The antibody fragment studied here covers a largely helical patch on a bacterial GIY-YIG nuclease family protein, together with the short loop and strand end that precede the helix. The surface mixes aromatic and aliphatic side chains with charged ones. All structures and changes in binding come from a computational model that evaluates predicted interfaces, and none is measured.

Target sequence: MWYVYILENQVAHFYVGVTKDVLARLQQHNEGSVSSTKSRRPWKIRTYVGFDNELRARHFESYLKSGSGRAFQKRHF

Starting design: VH: QVQLVESGGGVVQPGRSLRLSCAASGFTFEDYFMHWIRQSPGKGLEWVAIILTDGDIKYYADSVKGRFTISRDNSKNTLYLQMNSLRAEDTAVYYCAKMHFYPESFTIVIDVWGQGTTVTVSS VL: DIQMTQSPSTLSTSVGDRVTITCRASQSISSYLAWYQQKPGKAPKLLIYKASTLQSGVPSRFSGSGSGTEFTLTISSLQPDDFATYYCQQDNNFFTFGQGTKLEIK

Predicted complex (target, then binder):
Amino acid sequence: MWYVYILENQVAHFYVGVTKDVLARLQQHNEGSVSSTKSRRPWKIRTYVGFDNELRARHFESYLKSGSGRAFQKRHF
Amino acid sequence: QVQLVESGGGVVQPGRSLRLSCAASGFTFEDYFMHWIRQSPGKGLEWVAIILTDGDIKYYADSVKGRFTISRDNSKNTLYLQMNSLRAEDTAVYYCAKMHFYPESFTIVIDVWGQGTTVTVSS
Amino acid sequence: DIQMTQSPSTLSTSVGDRVTITCRASQSISSYLAWYQQKPGKAPKLLIYKASTLQSGVPSRFSGSGSGTEFTLTISSLQPDDFATYYCQQDNNFFTFGQGTKLEIK
């Protein structure tokens, strides 16, 4: 199972990623092991969606990072 | 109009190398996953490789792993396939292809194909 | 590795006939199947995705059905432009294509 996840910090910044283990990945973000997110800790899980297909998860991640995907997030998440 | 134009095909001997290019226009190239797919008279259509938007993540068919390298240059709207250690069974028409993602149904499609470039590997 | 098997390999038929082409997957692919049309010397053209969704610009005489392991492409009334080779393709686990079905004029 592949998970596309969205994190949120205390000032409503968002981060989108893909993982096989959402809780372990969240822990890595909050431990400072992920350079792109360590300066804006702490993070919490806002949403995650499971896929049984890696490419579909990767496509959804890419979509959520686009302008259309941000509009989608506002409507549905 | 979305357009994909392959180039770099030719006749080469087994064990040699060849580099294919695909010039893309009519869409924001950097936003899309790209494929190489080949077609031979004996084996039909066969997926070869896929590269994600930033070029960091790549996947290959088992038949080409370790010999072929997919790459992209988003500043030039160009997709590449470096083919090393070519074999007779690599003889095919090679297509560049664009993926599209429909978020409402979580569906991946190969919606646009180029016209192809022919690679012939023979003694 | 998911194998895709089409039948028939060749079909001789006439303009106006109803045509059905089948595609079978070696394991369940849910509804992750596409159909392509290819004419000689041309690249494949997408007809149907997600088993039954018609691609934009494709005539409504084309339809698709099925899920799991068995899928069909139907042309309700064959037109002269429809003589071509048809391929199914799964996208449940990367990509594999069927061997094709050549549709010939009788």
């Amino acid at each position: 199972m592949w998970y596309v996840y969205i994190l949120e910090n205390q000032v409503a910044h968002f981060y989108v990623g893909v993982t096989k283990d959402v809780l372990a990945r969240l822990q890595q973000h909050n431990e400072g092991s992920v350079s792109s997110t360590k300066s804006r800790r702490p993070w919490k899980i806002r949403t995650y969606v499971g896929f049984d297909n890696e490419l579909r998860a990767r496509h959804f991640e890419s979509y959520l990072k686009s302008g259309s995907g941000r509009a989608f997030q506002k409507r549905h998440f | 109009q979305v357009q994909l134009v392959e180039s770099g095909g030719g006749v080469v001997q087994p064990g040699r190398s060849l580099r294919l290019s695909c010039a893309a226009s009519g869409f924001t190239f950097e936003d899309y996953f790209m494929h190489w797919i080949r077609q031979s008279p004996g084996k039909g259509l066969e997926w070869v490789a896929i590269i994600l938007t930033d070029g960091d993540i790549k996947y290959y068919a088992d038949s080409v792993k370790g010999r072929f390298t997919i790459s992209r240059d988003n500043s030039k709207n160009t997709l590449y396939l470096q083919m090393n250690s070519l074999r007779a069974e690599d003889t095919a028409v090679y297509y560049c292809a664009k993926m599209h993602f429909y978020p409402e149904s979580f569906t991946i499609v190969i919606d646009v194909w180029g016209q192809g470039t022919t690679v012939t590997v023979s003694s | 590795d998911i194998q895709m098997t089409q039948s028939p390999s060749t079909l001789s038929t006439s303009v106006g006939d109803r045509v059905t082409i089948t595609c079978r997957a070696s394991q369940s692919i849910s509804s992750y199947l596409a159909w392509y049309q290819q004419k000689p010397g041309k690249a494949p053209k997408l007809l149907i995705y997600k088993a039954s969704t018609l691609q934009s610009g494709v005539p409504s005489r084309f339809s698709g059905s099925g899920s799991g392991t068995e899928f069909t492409l139907t042309i309700s009334s064959l037109q002269p432009d429809d003589f071509a080779t048809y391929y199914c393709q799964q996208d449940n686990n990367f990509f594999t294509f069927g061997q094709g079905t050549k549709l010939e004029i009788k």

Numbering is sequential along each chain, and antibody residues are marked heavy or light. Each trial modifies the best design so far, called the parent, and is compared with it.

## Trial 1: heavy 106

Heavy Phe106→Gly removes a CDR-H3 ring that rests against target Phe51 and Phe60. Predicted binding is weaker, and the parent is kept. The complex cannot be modelled reliably, but glycine probably leaves a hydrophobic patch uncovered and may loosen the loop.

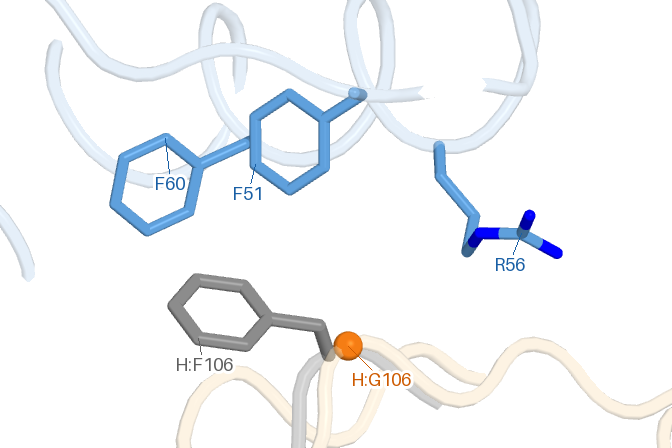
Heavy Phe106→Gly near target Phe51, Arg56 and Phe60, with the old side chain gray, the new one orange and target residues blue. In every panel, a dashed line is a polar contact in that particular model; the description keeps to bonds found in a majority of the models.

## Trial 2: heavy 33 and 101, light 92

This trial combines heavy Phe33→Met, heavy Phe101→Leu and light Asn92→Arg. The CDR-H1 ring at heavy 33 contacts target Arg58, His59 and Ser62, and the CDR-H3 ring at heavy 101 meets target His59, Phe60 and Tyr63. In CDR-L3, the backbone of light Asn92 hydrogen-bonds to target Asn53.

Predicted binding is essentially unchanged, so the parent stays. All these contacts survive, light Arg92 adds a salt bridge to target Asp52, and the heavy chain newly reaches target Ser66 and Phe72. Nonpolar substitutes may suffice for the rings, although gains and losses could be cancelling.

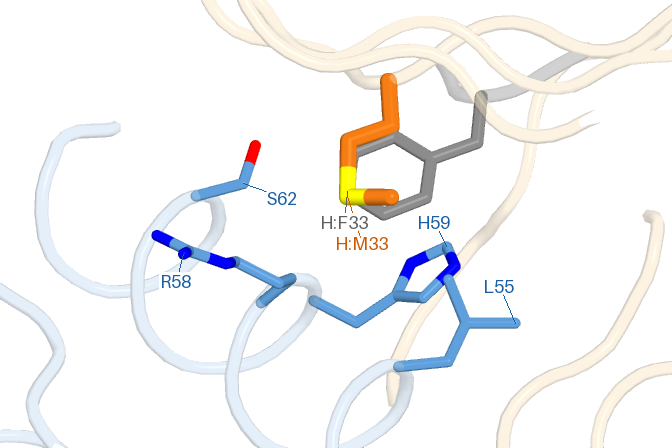
Heavy Phe33→Met with target Leu55, Arg58, His59 and Ser62.

## Trial 3: heavy 106

Heavy Phe106→Val puts a small branched side chain in place of the ring facing target Phe51 and Phe60. The variant performs much like the parent in silico and is not adopted. Valine keeps target Phe51 and exchanges Phe60 for Arg56, suggesting that modest hydrophobic bulk is enough here.

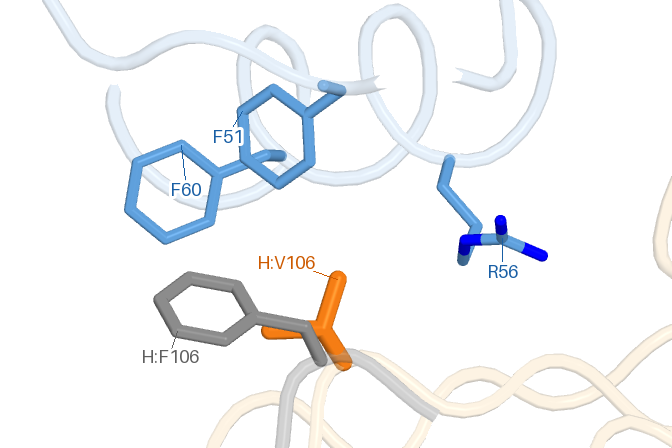
Heavy Phe106→Val with target Phe51, Arg56 and Phe60.

## Trial 4: heavy 52, 59 and 106

Heavy Leu52→Phe, Tyr59→Gly and Phe106→Leu are made together. In CDR-H2, heavy Leu52 lies against target Arg58, while heavy Tyr59 hydrogen-bonds to target Glu54 and contacts both it and Leu55. Heavy Phe106 covers target Phe51 and Phe60.

The combination is expected to be a weaker binder and is dropped. Its placement on the target is uncertain. Losing the tyrosine's hydrogen bond or crowding target Arg58 could be responsible, but the trial cannot separate the replacements.

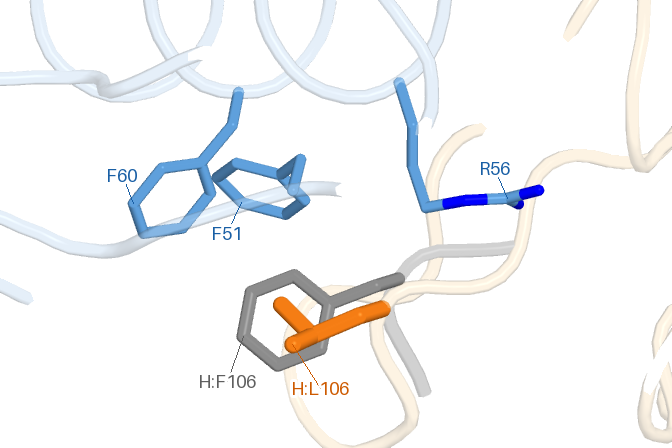
Heavy Phe106→Leu with target Phe51, Arg56 and Phe60.

## Trial 5: heavy 106, light 94 and 95

Heavy Phe106→Glu, at the contact with target Phe51 and Phe60, accompanies light Phe94→Ile and Phe95→Val, which replace CDR-L3 rings lying against target Leu55. Predicted binding is sharply reduced, and the parent remains. No dependable structure emerges. A carboxylate beside aromatic rings would be costly to bury, and smaller side chains may expose target Leu55, so either change could contribute.

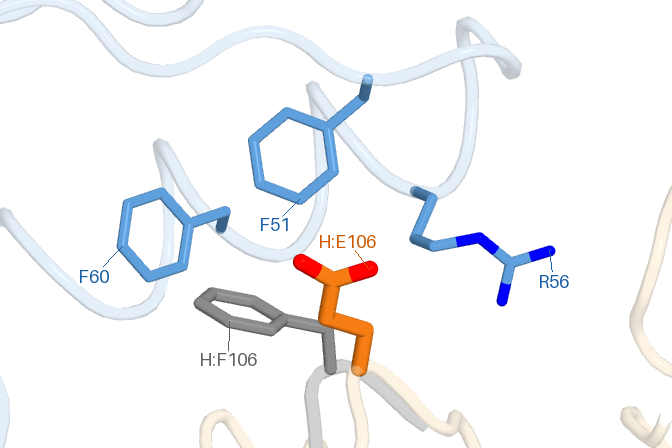
Heavy Phe106→Glu with target Phe51, Arg56 and Phe60.

## Trial 6: heavy 106

Heavy Phe106→Leu is now tested alone, again at the contact with target Phe51 and Phe60. Predicted binding holds steady, and the parent is retained. Leucine reaches both target rings, so aromaticity appears dispensable. The loss in trial 4 therefore more likely involves its CDR-H2 replacements.

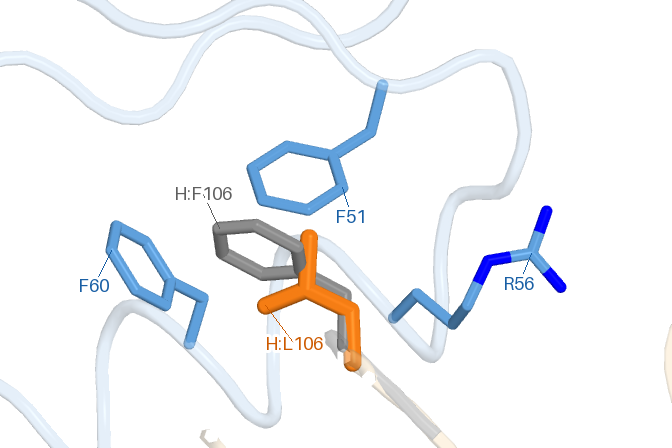
Heavy Phe106→Leu, made singly, with target Phe51, Arg56 and Phe60.

## Trial 7: heavy 50

Heavy Ile50→Thr makes a CDR-H2 contact with target Leu55 smaller and more polar. There is no appreciable change in predicted binding, and the parent stands. Threonine only grazes target Leu55, but heavy Phe33 now touches that leucine, perhaps compensating. The heavy Phe106 backbone also gains a hydrogen bond to target Arg56.

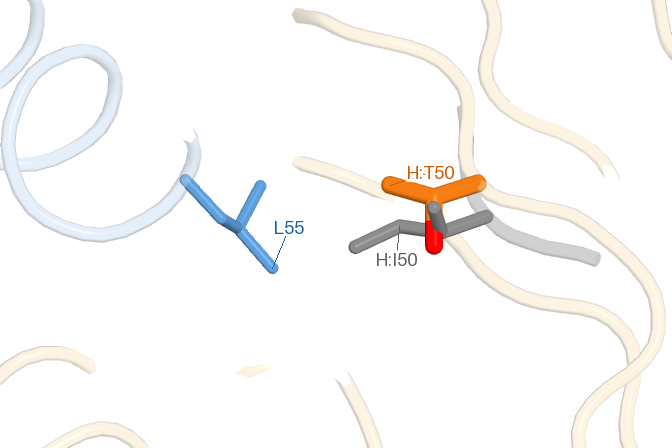
Heavy Ile50→Thr with target Leu55.

## Trial 8: heavy 106

Heavy Phe106→Ile offers target Phe51 and Phe60 another aliphatic partner in place of the ring. The variant is level with the parent in silico and is set aside. Isoleucine contacts both target rings and Arg56. Like valine and leucine, it seems to cover the patch adequately.

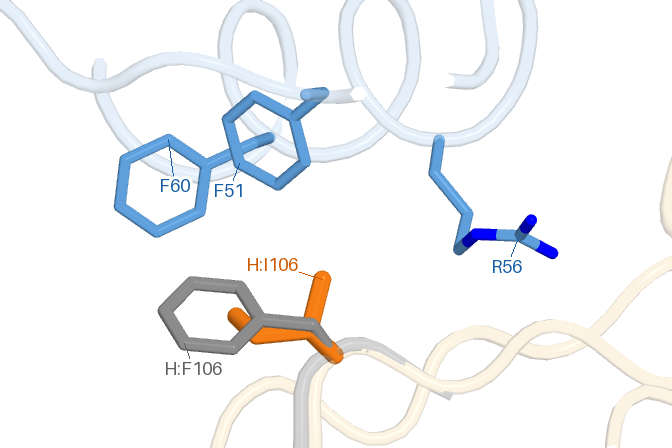
Heavy Phe106→Ile with target Phe51, Arg56 and Phe60.

## Trial 9: heavy 59

Heavy Tyr59→His alters the residue that hydrogen-bonds to target Glu54 and leans on Glu54 and Leu55. Predicted binding is about the same, leaving the parent in place. Histidine preserves the hydrogen bond without the close packing, which suggests that the polar contact is the more valuable part.

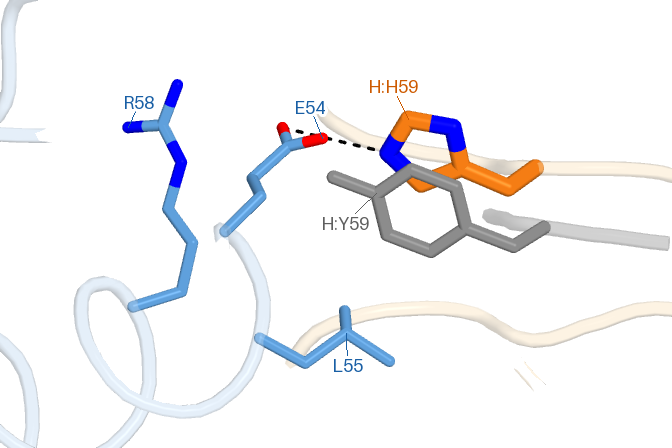
Heavy Tyr59→His with target Glu54, Leu55 and Arg58.

## Trial 10: heavy 33

Heavy Phe33→Gln introduces an amide where the ring meets target Arg58, His59 and Ser62. This variant underperforms in silico and is discarded. The model finds no reliable arrangement for it. Since the similarly sized methionine is accommodated in trial 2, albeit with other replacements, polarity is a likelier cause than loss of the ring.

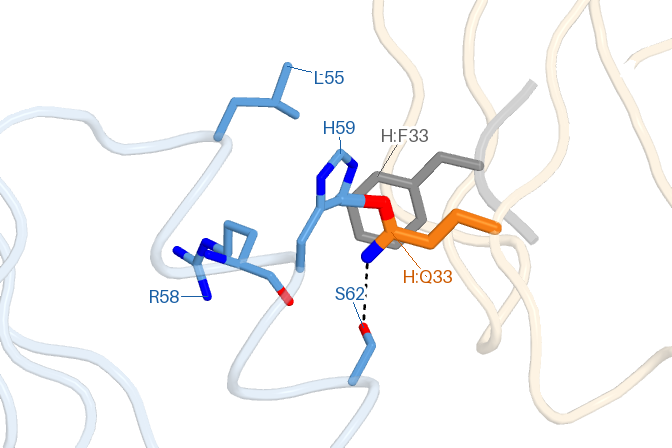
Heavy Phe33→Gln with target Leu55, Arg58, His59 and Ser62.

## Trial 11: heavy 58

Heavy Lys58→Thr changes a CDR-H2 residue with no persistent target contact. Predicted binding is stronger, and the variant becomes the parent.

Threonine makes no lasting contact either. Elsewhere, light Asp91 gains a salt bridge to target Arg56, the heavy Phe106 backbone hydrogen-bonds to that arginine, and heavy Phe33 touches target Leu55 as light Phe94 leaves it. The effect appears indirect, perhaps through loop shape or reduced positive charge near an arginine-bearing helix; the contacts do not settle the cause.

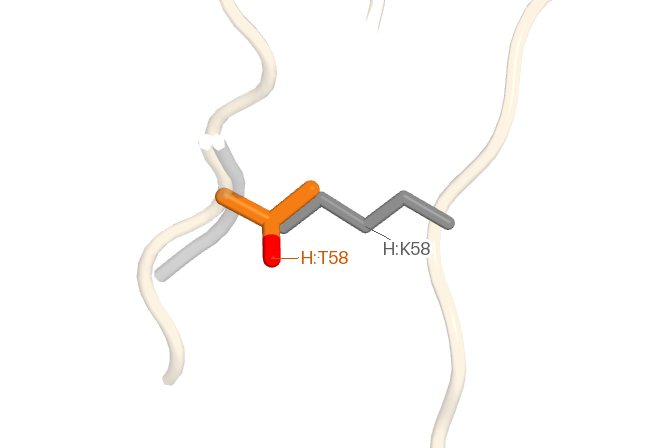
Heavy Lys58→Thr, with no target residue close enough to be drawn.

## Trial 12: heavy 53

Heavy Thr53→Gln lengthens a CDR-H2 side chain that just brushes target Ser62. Predicted binding is effectively unchanged, so the replacement is not carried forward. Glutamine hydrogen-bonds to target Ser62, and light Phe94 regains target Leu55. The new bond may merely replace one made with water.

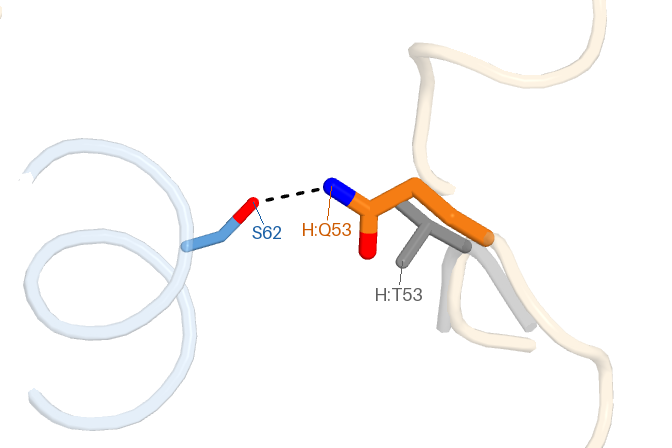
Heavy Thr53→Gln with target Ser62.

## Trial 13: heavy 106

Heavy Phe106→Trp enlarges a residue that, in the current parent, contacts target Phe51, Arg56 and Phe60 and hydrogen-bonds to Arg56 through its backbone. Predicted binding is much weaker, and the parent is kept. The complex is too uncertain to interpret, but the tolerance of smaller hydrophobic residues suggests that the indole exceeds the available space.

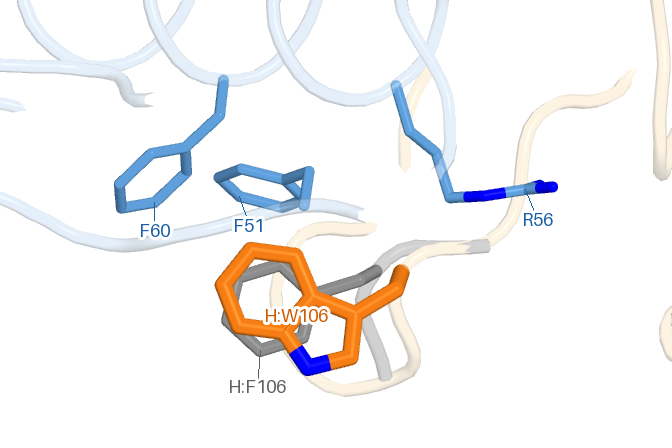
Heavy Phe106→Trp with target Phe51, Arg56 and Phe60.

## Trial 14: heavy 57, 58 and 106

Heavy Ile57→Met, Thr58→Lys and Phe106→Tyr are combined. Heavy Ile57 in CDR-H2 rests on target Arg58, heavy Thr58 has no stable contact, and heavy Phe106 adjoins target Phe51, Arg56 and Phe60.

The variant is expected to be a far weaker binder and is rejected. No trustworthy binding geometry is found. Restoring lysine undoes the favorable replacement of trial 11, and tyrosine may force a hydroxyl into a confined nonpolar site, but no individual contribution is isolated.

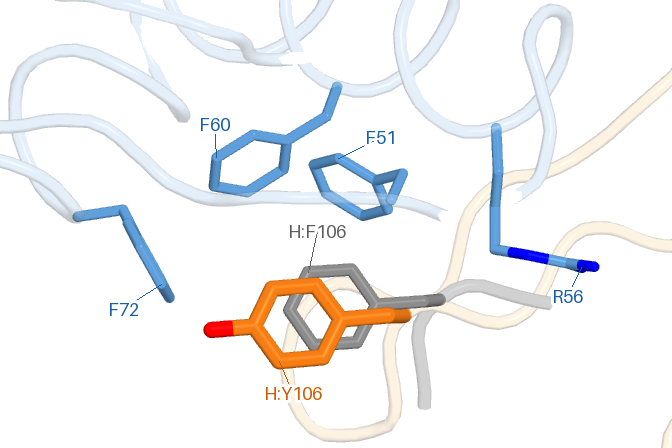
Heavy Phe106→Tyr with target Phe51, Arg56, Phe60 and Phe72.

## Trial 15: heavy 99

Heavy Met99→Asp places a carboxylate in CDR-H3 where methionine lies against target His59. Predicted binding is improved, and this design is the new parent. Aspartate hydrogen-bonds to the histidine, the light Asn92 backbone gains a hydrogen bond to target Arg56, and light Phe94 returns to target Leu55. An imidazole can donate a hydrogen bond, so a short acceptor plausibly complements it better than methionine does.

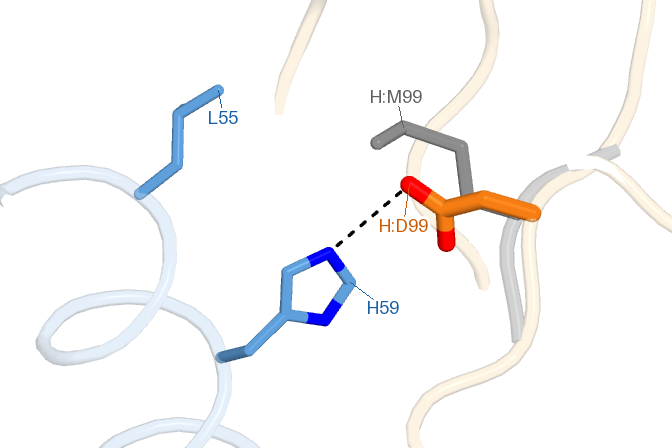
Heavy Met99→Asp with target Leu55 and His59.

## Trial 16: heavy 109, light 91 and 92

Heavy Val109→Thr joins light Asp91→Ser and Asn92→Tyr. Heavy Val109 in CDR-H3 has no consistent target contact. Light Asp91 holds target Arg56 by a salt bridge and a backbone hydrogen bond, while the light Asn92 backbone bonds to target Asn53 and Arg56.

The combination outperforms the parent in silico and is carried forward. Light Tyr92 hydrogen-bonds to target Asp52 and retains the backbone bond to Arg56, though not to Asn53. Heavy Tyr59 gains a hydrogen bond to target Arg58, and heavy Asp99 fits more closely against target His59. Meanwhile, light Ser91 scarcely reaches target Arg56, heavy Phe106 loses it, and heavy Thr109 still has no steady contact. The new polar contacts may outweigh the lost salt bridge, but no single replacement can be credited.

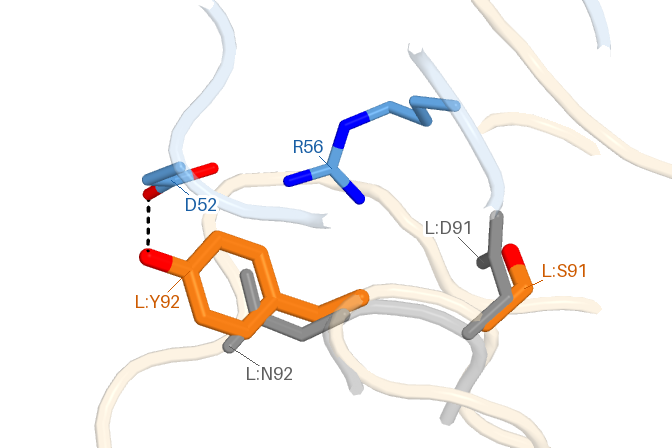
Light Asn92→Tyr and Asp91→Ser with target Asp52 and Arg56.

## What the target asks of a binder

The best design is that of trial 16, carrying heavy Lys58→Thr, Met99→Asp and Val109→Thr with light Asp91→Ser and Asn92→Tyr. Its interface is modelled with confidence, and its predicted binding is far stronger than that of the starting design.

Final design: VH: QVQLVESGGGVVQPGRSLRLSCAASGFTFEDYFMHWIRQSPGKGLEWVAIILTDGDITYYADSVKGRFTISRDNSKNTLYLQMNSLRAEDTAVYYCAKDHFYPESFTITIDVWGQGTTVTVSS VL: DIQMTQSPSTLSTSVGDRVTITCRASQSISSYLAWYQQKPGKAPKLLIYKASTLQSGVPSRFSGSGSGTEFTLTISSLQPDDFATYYCQQSYNFFTFGQGTKLEIK

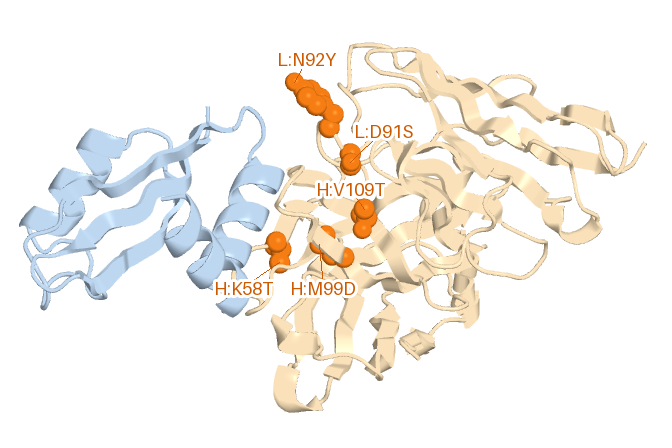
The final complex, with the target pale blue, the binder pale orange and side chains that differ from the start shown as orange spheres.

The predictions favor hydrophobic cover over the target's nonpolar groups. Heavy 106, facing target Phe51 and Phe60, accepts phenylalanine, leucine, isoleucine or valine. Heavy 33 suits a nonpolar side chain against target Arg58, His59 and Ser62. The best design also keeps heavy Phe101 and Pro103 at target Tyr63, and surrounds target Leu55 with heavy Ile50 and Ile108 and light Phe94 and Phe95.

Among polar partners, they favor aspartate at heavy 99 for target His59 and a hydrogen-bond donor at heavy 59 for target Glu54. Light Tyr92 facing target Asp52 is supported only in combination. Away from direct contact, threonine is preferred to lysine at heavy 58.

The predictions argue against glycine or tryptophan at heavy 106 and glutamine at heavy 33. Glutamate or tyrosine at heavy 106, phenylalanine at heavy 52, glycine at heavy 59 and smaller residues at light 94 and 95 are suspect, though tested only alongside other replacements. An added hydrogen bond or salt bridge does not by itself guarantee stronger predicted binding.